The binder covered a surface of an alphaproteobacterial glutathione transferase made of loops rich in aromatic and aliphatic side chains, together with helices that mixed hydrophobic and charged groups.

Target sequence: MSLTLHGAAYSAYTRIVRLVLEEKALAYEFEEIDFISEGMGQSAHPFAKVPVLAHNGQRFFETGPICLYLEEAAGGPALLPDDAAGRAQVRAAIAMLDHYIWPDIRELVTQQVFAPLAGGWPDDMLSERMEARLAKSLSAFAGHYGGGDWLVGDRFSLADCHFAPMMDYLMQTRQGLALMEERRALAAWWARMKKRDSLAATAFSLEAYPFAAKSGA

Starting sequence of the 71-residue minibinder: MEINEDIMETLDESDKELYKVFVEQYNYFAKKGKSILALLEYMKQYTIDNGYPNPDETIIFFKFPIFQELI

This is the structural model for those sequences.
Amino acid sequence: MSLTLHGAAYSAYTRIVRLVLEEKALAYEFEEIDFISEGMGQSAHPFAKVPVLAHNGQRFFETGPICLYLEEAAGGPALLPDDAAGRAQVRAAIAMLDHYIWPDIRELVTQQVFAPLAGGWPDDMLSERMEARLAKSLSAFAGHYGGGDWLVGDRFSLADCHFAPMMDYLMQTRQGLALMEERRALAAWWARMKKRDSLAATAFSLEAYPFAAKSGA
Amino acid sequence: MEINEDIMETLDESDKELYKVFVEQYNYFAKKGKSILALLEYMKQYTIDNGYPNPDETIIFFKFPIFQELI
């Protein structure tokens, strides 16, 4: 019996599943897909996406469903509360991150982190737009979540695993640092999240991947 | 890959058309299981063949929506 996760270490959604696996202390194999050099069709996902979880001869798609499958079918510490209202709050936080926060973080990170890595320059106007949108969305999110020890109340949950890779990217930008100076509850949450062994175990370096332009070119 | 309206709004008309071609080719290459490197080589030649200025800068621009798809 084995768990195999197919994805890419730099994929935020792959990393969410890796965090859940690490937090549950589950043994798994990580099979990285080389989209850049080998081909975009390497994923078994019907839409060529990552992550894909393989367990006992079955494949599971989509980060949310994969994490819920691990909650139901695998052991380790629970990452959802026992009650329906608590589970709904965790799922709501995750949905808000997916719909209202991640798209803007992704664009900002593309401009501020990946553009220089690729030999280009950030689009300053686009970066300013993303920062302004994130100021509103992060404030709205922080009005409901992150006031306790973890994002949803005082228990570590799937919501924390979901936001951590997104926040890790955001905090690599000057704008992310400035946004968190204004949002102390979220900054305190990130400081606590960074101490978790799961985050260290899933760390990666973008320089290890062929995103960069050749040095001296 | 879908057209990103935030990107589209930053482009002049000729660059909008080139971006649409890129998105179509990305999806075609993805369906055929080809690599991102092969796609970028194709698009570089496309920009040259169709008289777009600054092919090397244009190819750098195409890397951005690719990064968004990968992360």

Every binding outcome here was computed from the interfaces of predicted structures; nothing was measured. Each mutant was made from, and compared with, the best design so far, called the incumbent.

For the I36L mutant, predicted affinity rose sharply relative to the starting design. In binder helix 3, leucine lay against target F35, I36 and M40 as isoleucine had, keeping the backbone hydrogen bond to F35 but not that to I36. Binder K63 also gained contacts with target F114 and F211. Moving the side-chain branch away from the backbone may have suited the helix and shifted the binder's seating. This mutant became the incumbent.

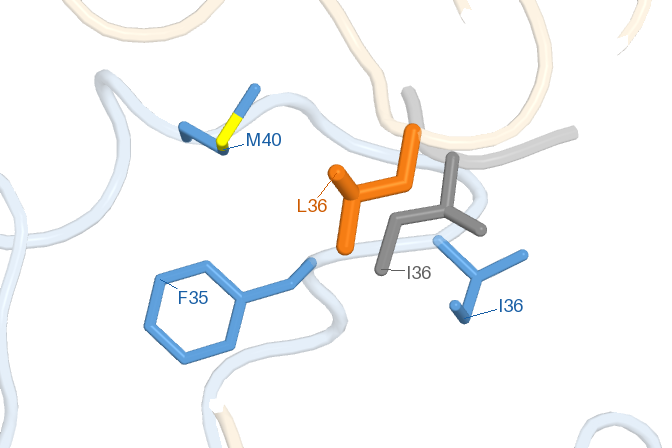
Binder edit I36L is shown with the old side chain in gray, the new one in orange, and target F35, I36 and M40 in blue. These views use one predicted model apiece and draw its polar contacts as dashes; some don't hold up in repeat predictions, and the text doesn't count them.

The model output for L70D was severely impaired binding. Leucine, in binder helix 4, had rested on target Y10 and F35, whereas the mutant could not be placed reliably on the target. Burying a carboxylate against these aromatic rings was probably costly.

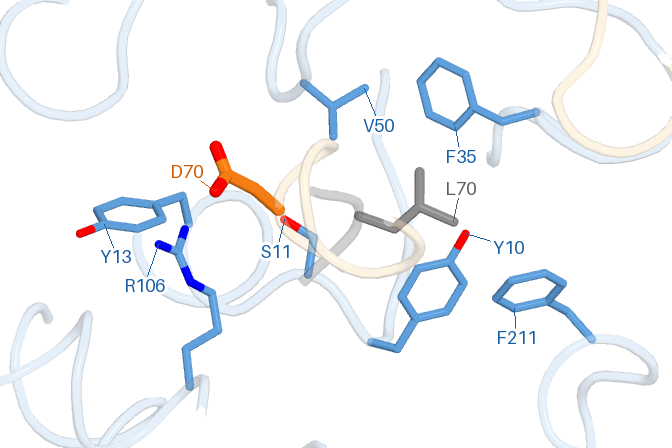
L70D is laid onto the earlier design's pose, near target Y10, Y13 and F35.

Edited by F64T and Q68R, the binder was expected to bind less strongly. In helix 4, F64 had covered target T110, F114 and A115, while threonine reached only T110. Arginine replaced glutamine's hydrogen bonds to target E107 and T110 with a salt bridge to E107. Either the lost nonpolar cover or the altered polar pairing could have been responsible.

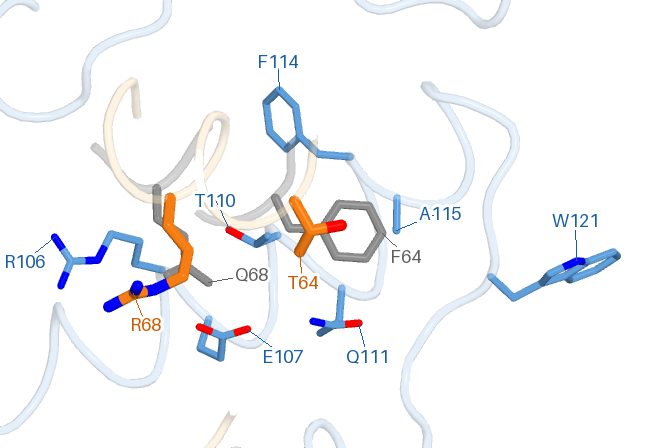
F64T and Q68R are shown with target E107, T110, F114 and A115.

What F64V with Q68N did to predicted binding was essentially nothing, and the incumbent stayed. Valine retained phenylalanine's target partners, and asparagine hydrogen-bonded to target R106 as well as E107 and T110. A smaller hydrophobic group and a shorter amide apparently sufficed together.

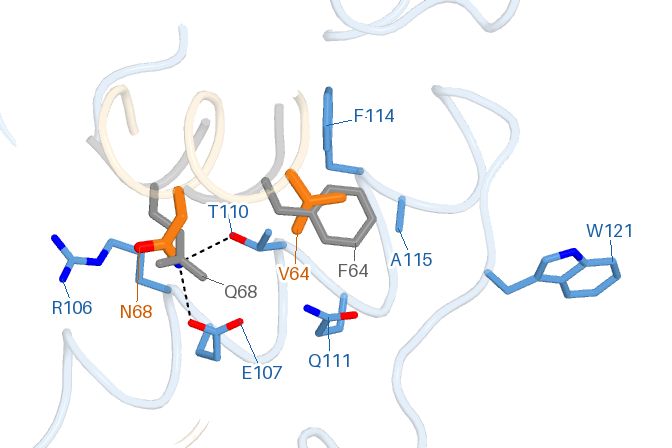
F64V and Q68N are shown with target R106, E107, T110 and F114.

Following L40E and I60Y, modelled binding was greatly reduced. Binder L40, in helix 3, had grazed target F211, and glutamate found no lasting partner. In helix 4, tyrosine traded isoleucine's contact with target G119 for A118 and G120, while binder K63 lost target F114 and F211. Charge at 40 or bulk at 60 may have unsettled this region.

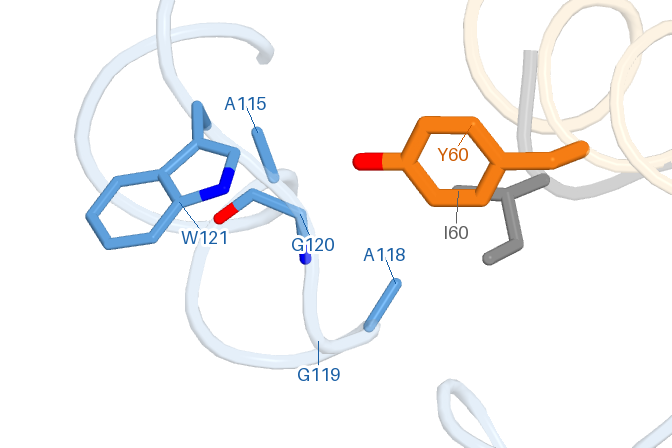
I60Y is shown with target A118, G119 and G120.

For the I71T mutant, computed affinity fell far below the incumbent's. The binder's terminal isoleucine had nestled among target Y10, W102, R106 and Y169, with a backbone hydrogen bond to A12. The mutant had no dependable bound arrangement, suggesting that this largely aromatic pocket was ill suited to a smaller, polar side chain.

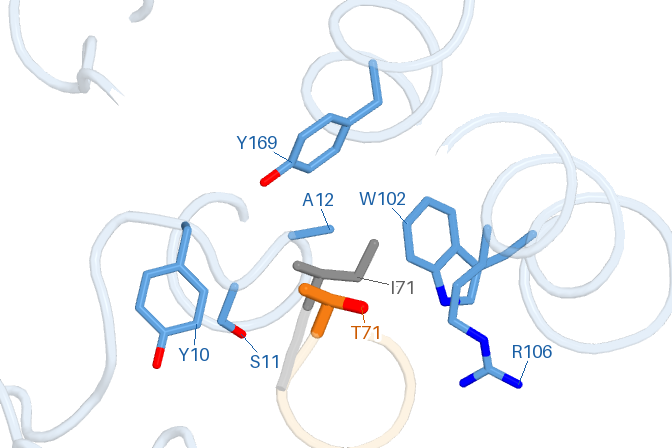
I71T is shown with target Y10, W102, R106 and Y169.

The model returned strongly impaired binding for S35T with L37K. In the loop before binder helix 3, threonine added target E38 to serine's contact with S37. Lysine, within that helix, kept the backbone hydrogen bond to target I36 but lost leucine's packing against it. Binder K63 and F64 also parted from target F114. This pair alone could not show which edit did the harm.

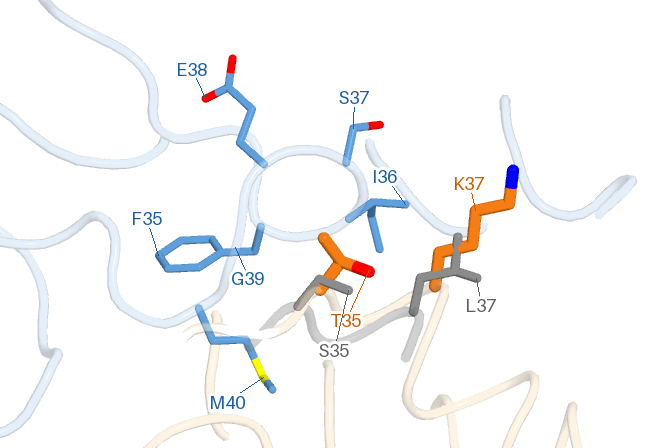
S35T and L37K are shown with target I36, S37 and E38.

With the K44A edit, the binder was expected to bind about as strongly as before. Neither residue at this helix 3 position engaged the target consistently, which probably explained the indifference. The edit was not kept.

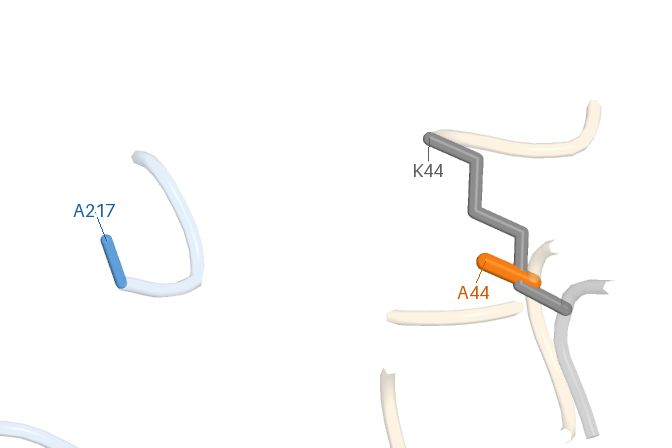
K44A is shown with target A217.

The predicted effect of D12S with P65V was to improve binding. Neither binder position, in a loop and helix 4 respectively, held a stable target contact before or after, so direct contacts did not explain the gain. Elsewhere, binder L37 and L40 settled against target F211, while K63 lost its hydrogen bond to that residue's backbone. Replacing a helical proline may have helped, but neither edit was isolated. Both joined I36L in the incumbent.

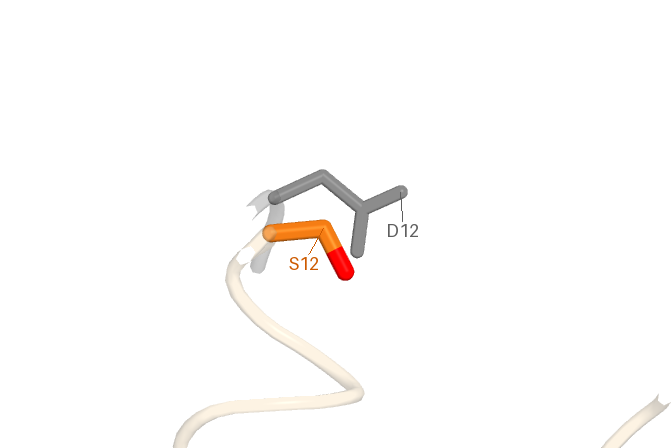
D12S is shown, with no target residue near enough to draw.

Following E9Y and L40K, predicted binding was much weaker. Tyrosine removed the salt bridge from binder helix 1 to target R129, and lysine gave up leucine's contact with target F211. Neither newcomer found a steady partner. Both charges at position 40 had now accompanied large losses, though always alongside another edit.

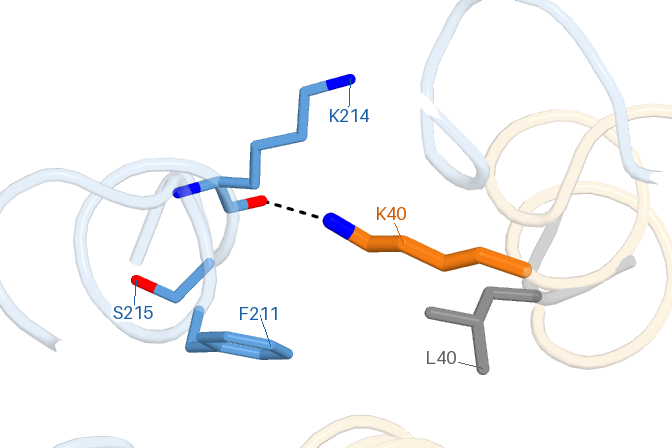
L40K is shown with target F211, K214 and S215.

For the mutant carrying F67L and Q68Y, modelled affinity fell. In binder helix 4, F67 had spanned target V109, T110, F114, L206 and Y209; leucine kept only F114 of these and turned to P210 and F211. Tyrosine touched target E107 without glutamine's hydrogen bond to it. Poorer filling of the hydrophobic patch and loss of the amide were both plausible causes.

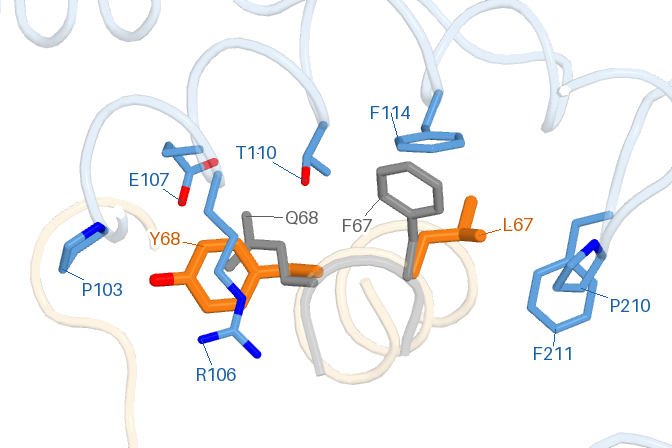
F67L and Q68Y are shown with target R106, E107, F114 and F211.

The model output for K63I with L70K was heavily impaired binding. In binder helix 4, K63 had lain along target F114 and F211, whereas isoleucine only brushed A118 and F211. Lysine at 70 kept target F35 but lost Y10 and I36. As with L70D, charge seemed unwelcome there, although K63I may have shared the cost.

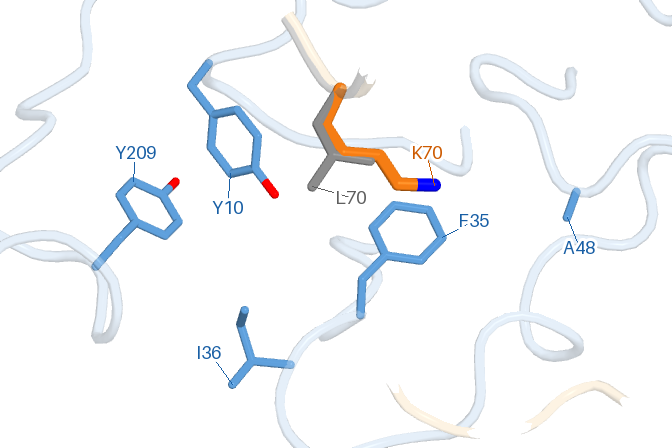
L70K is shown with target Y10, F35 and I36.

Edited by Q68L and L70I, the binder was expected to bind far less strongly. Leucine at 68 stayed against target R106 and T110 but could not hydrogen-bond to E107 through its side chain. Isoleucine at 70 kept target Y10 and lost F35 and I36, hinting that shape mattered there as well as hydrophobicity.

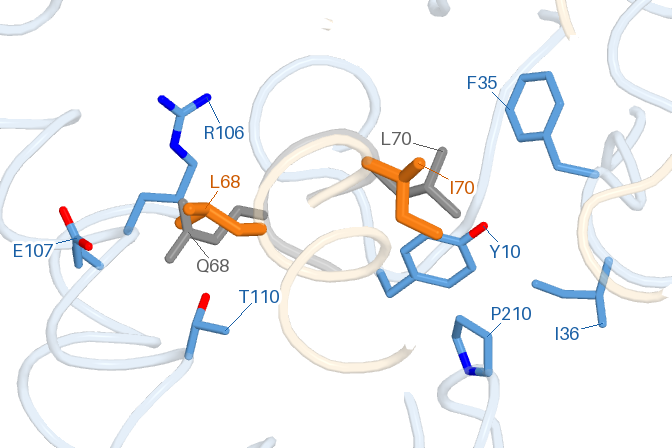
Q68L and L70I are shown with target Y10, F35, R106 and E107.

What T10N with K63I did to computed binding was reduce it greatly. In binder helix 1, asparagine turned a glancing contact with target D123 into a hydrogen bond. Isoleucine exchanged target F114 for A118, and binder G33 and L36 lost backbone bonds to target M40, G41 and I36. The recurrence of K63I suggested that lysine's long, flexible chain suited the aromatic pair it had bridged, without proving it.

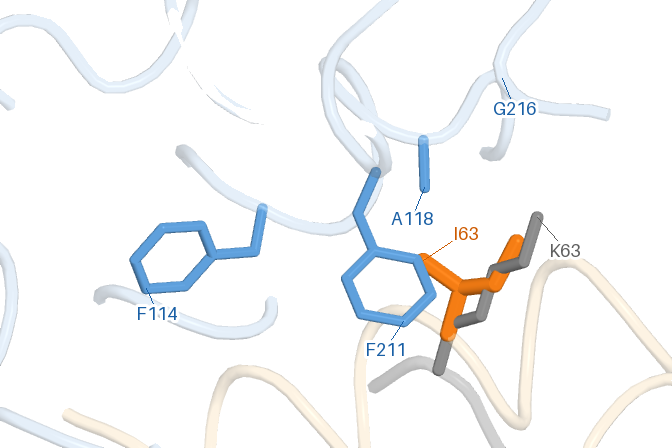
K63I is shown with target F114, A118 and F211.

Following L37K alone, predicted binding was essentially unaltered, and the incumbent stayed. Lysine lost target S37 and F211 but kept both the backbone bond and the packing with target I36, presumably using its aliphatic stem. This cast suspicion on S35T, or on the combination, in the earlier pair, although the incumbent had since changed.

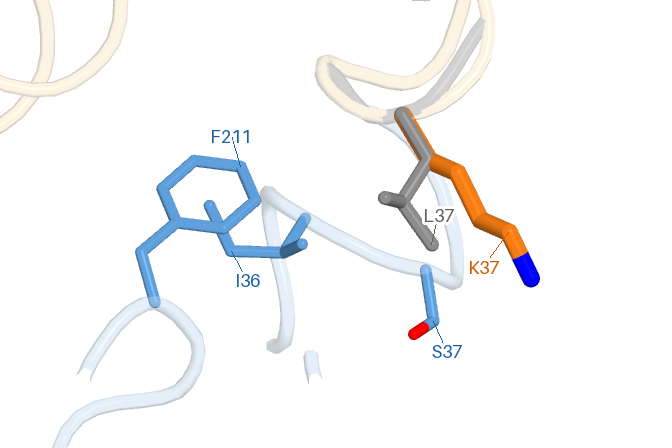
L37K is shown with target I36, S37 and F211.

For the I71A mutant, predicted affinity dropped. Alanine preserved the backbone bond to target A12 and touched F114, but lost Y10, W102, R106 and Y169. Together with I71T, this suggested that the pocket rewarded nonpolar bulk.

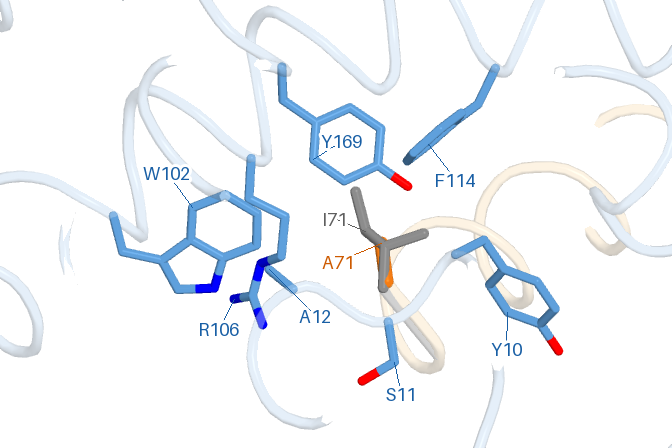
I71A is shown with target A12, W102, F114 and Y169.

The model gave impaired binding for Q68K. Lysine kept glutamine's contacts with target R106 and T110 and formed a salt bridge to E107 in place of the hydrogen bond. As arginine had hinted, pairing charges was no sure gain here, perhaps because target R106 put another positive charge close by.

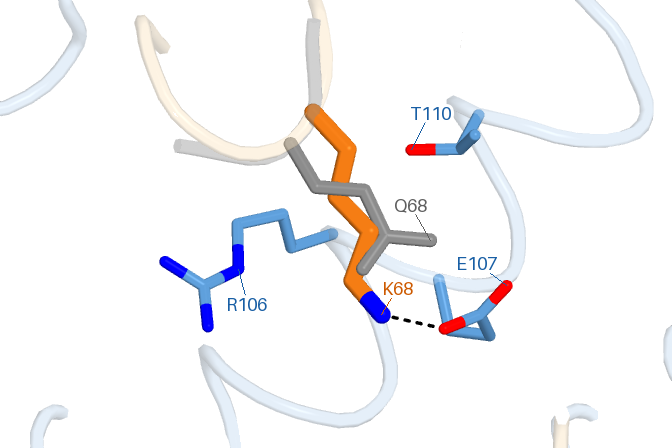
Q68K is shown with target R106, E107 and T110.

With K63E and I66W, the binder was expected to bind much less strongly. Glutamate retained target F211 but lost F114. Tryptophan, also in helix 4, added target I36 to isoleucine's contact with F211, while binder G33 and L36 lost backbone bonds to target M40, G41 and I36. The large ring may have crowded that segment, but its effect could not be separated from the charge reversal.

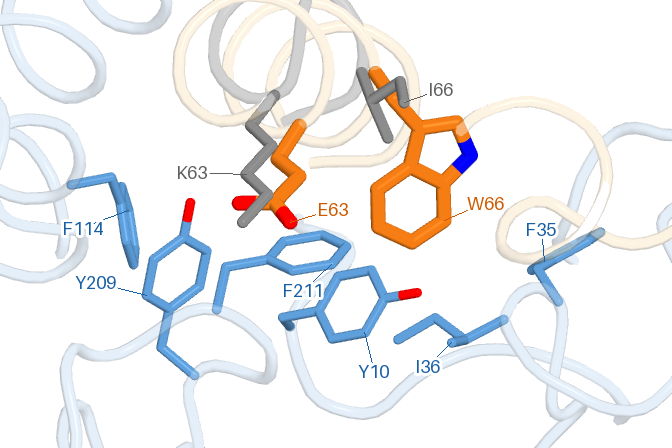
K63E and I66W are shown with target I36, F114 and F211.

The best design overall carried D12S, I36L and P65V. It was predicted to bind far better than the start, with a confidently modelled interface.

Final sequence: MEINEDIMETLSESDKELYKVFVEQYNYFAKKGKSLLALLEYMKQYTIDNGYPNPDETIIFFKFVIFQELI

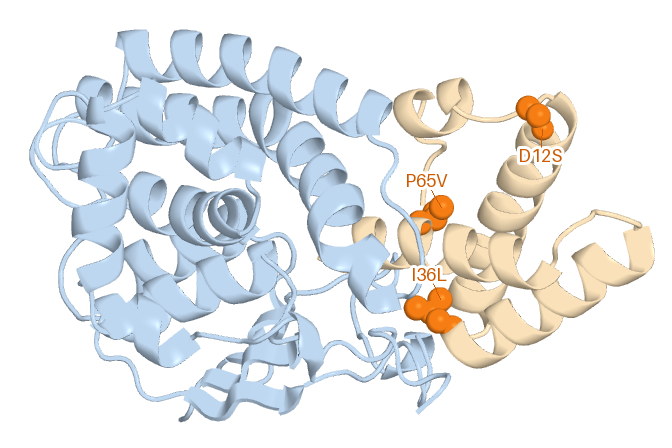
The whole final complex is shown with the target in pale blue, the binder in pale orange, and side chains that differ from the start as orange spheres.

The predictions favored a binder anchored by its hydrophobic C-terminal end, with L70 against target Y10, F35 and I36, and I71 filling the pocket of target Y10, W102, R106 and Y169. They also favored leucine at binder position 36, amid backbone hydrogen bonds to the target segment from F35 to G41, and a neutral amide at 68 facing target E107. Paired edits gave less certain support to binder K63 and F67 near target F114, a hydrophobic residue at 64, L40 beside target F211, E9 opposite target R129, serine at 35, and S12 together with V65. Binder position 37 tolerated lysine and 44 tolerated alanine. The predictions argued against charge at 70, a small or polar residue at 71 and positive charge at 68, and more tentatively against charge at 40 or large aromatic rings at 60 and 66.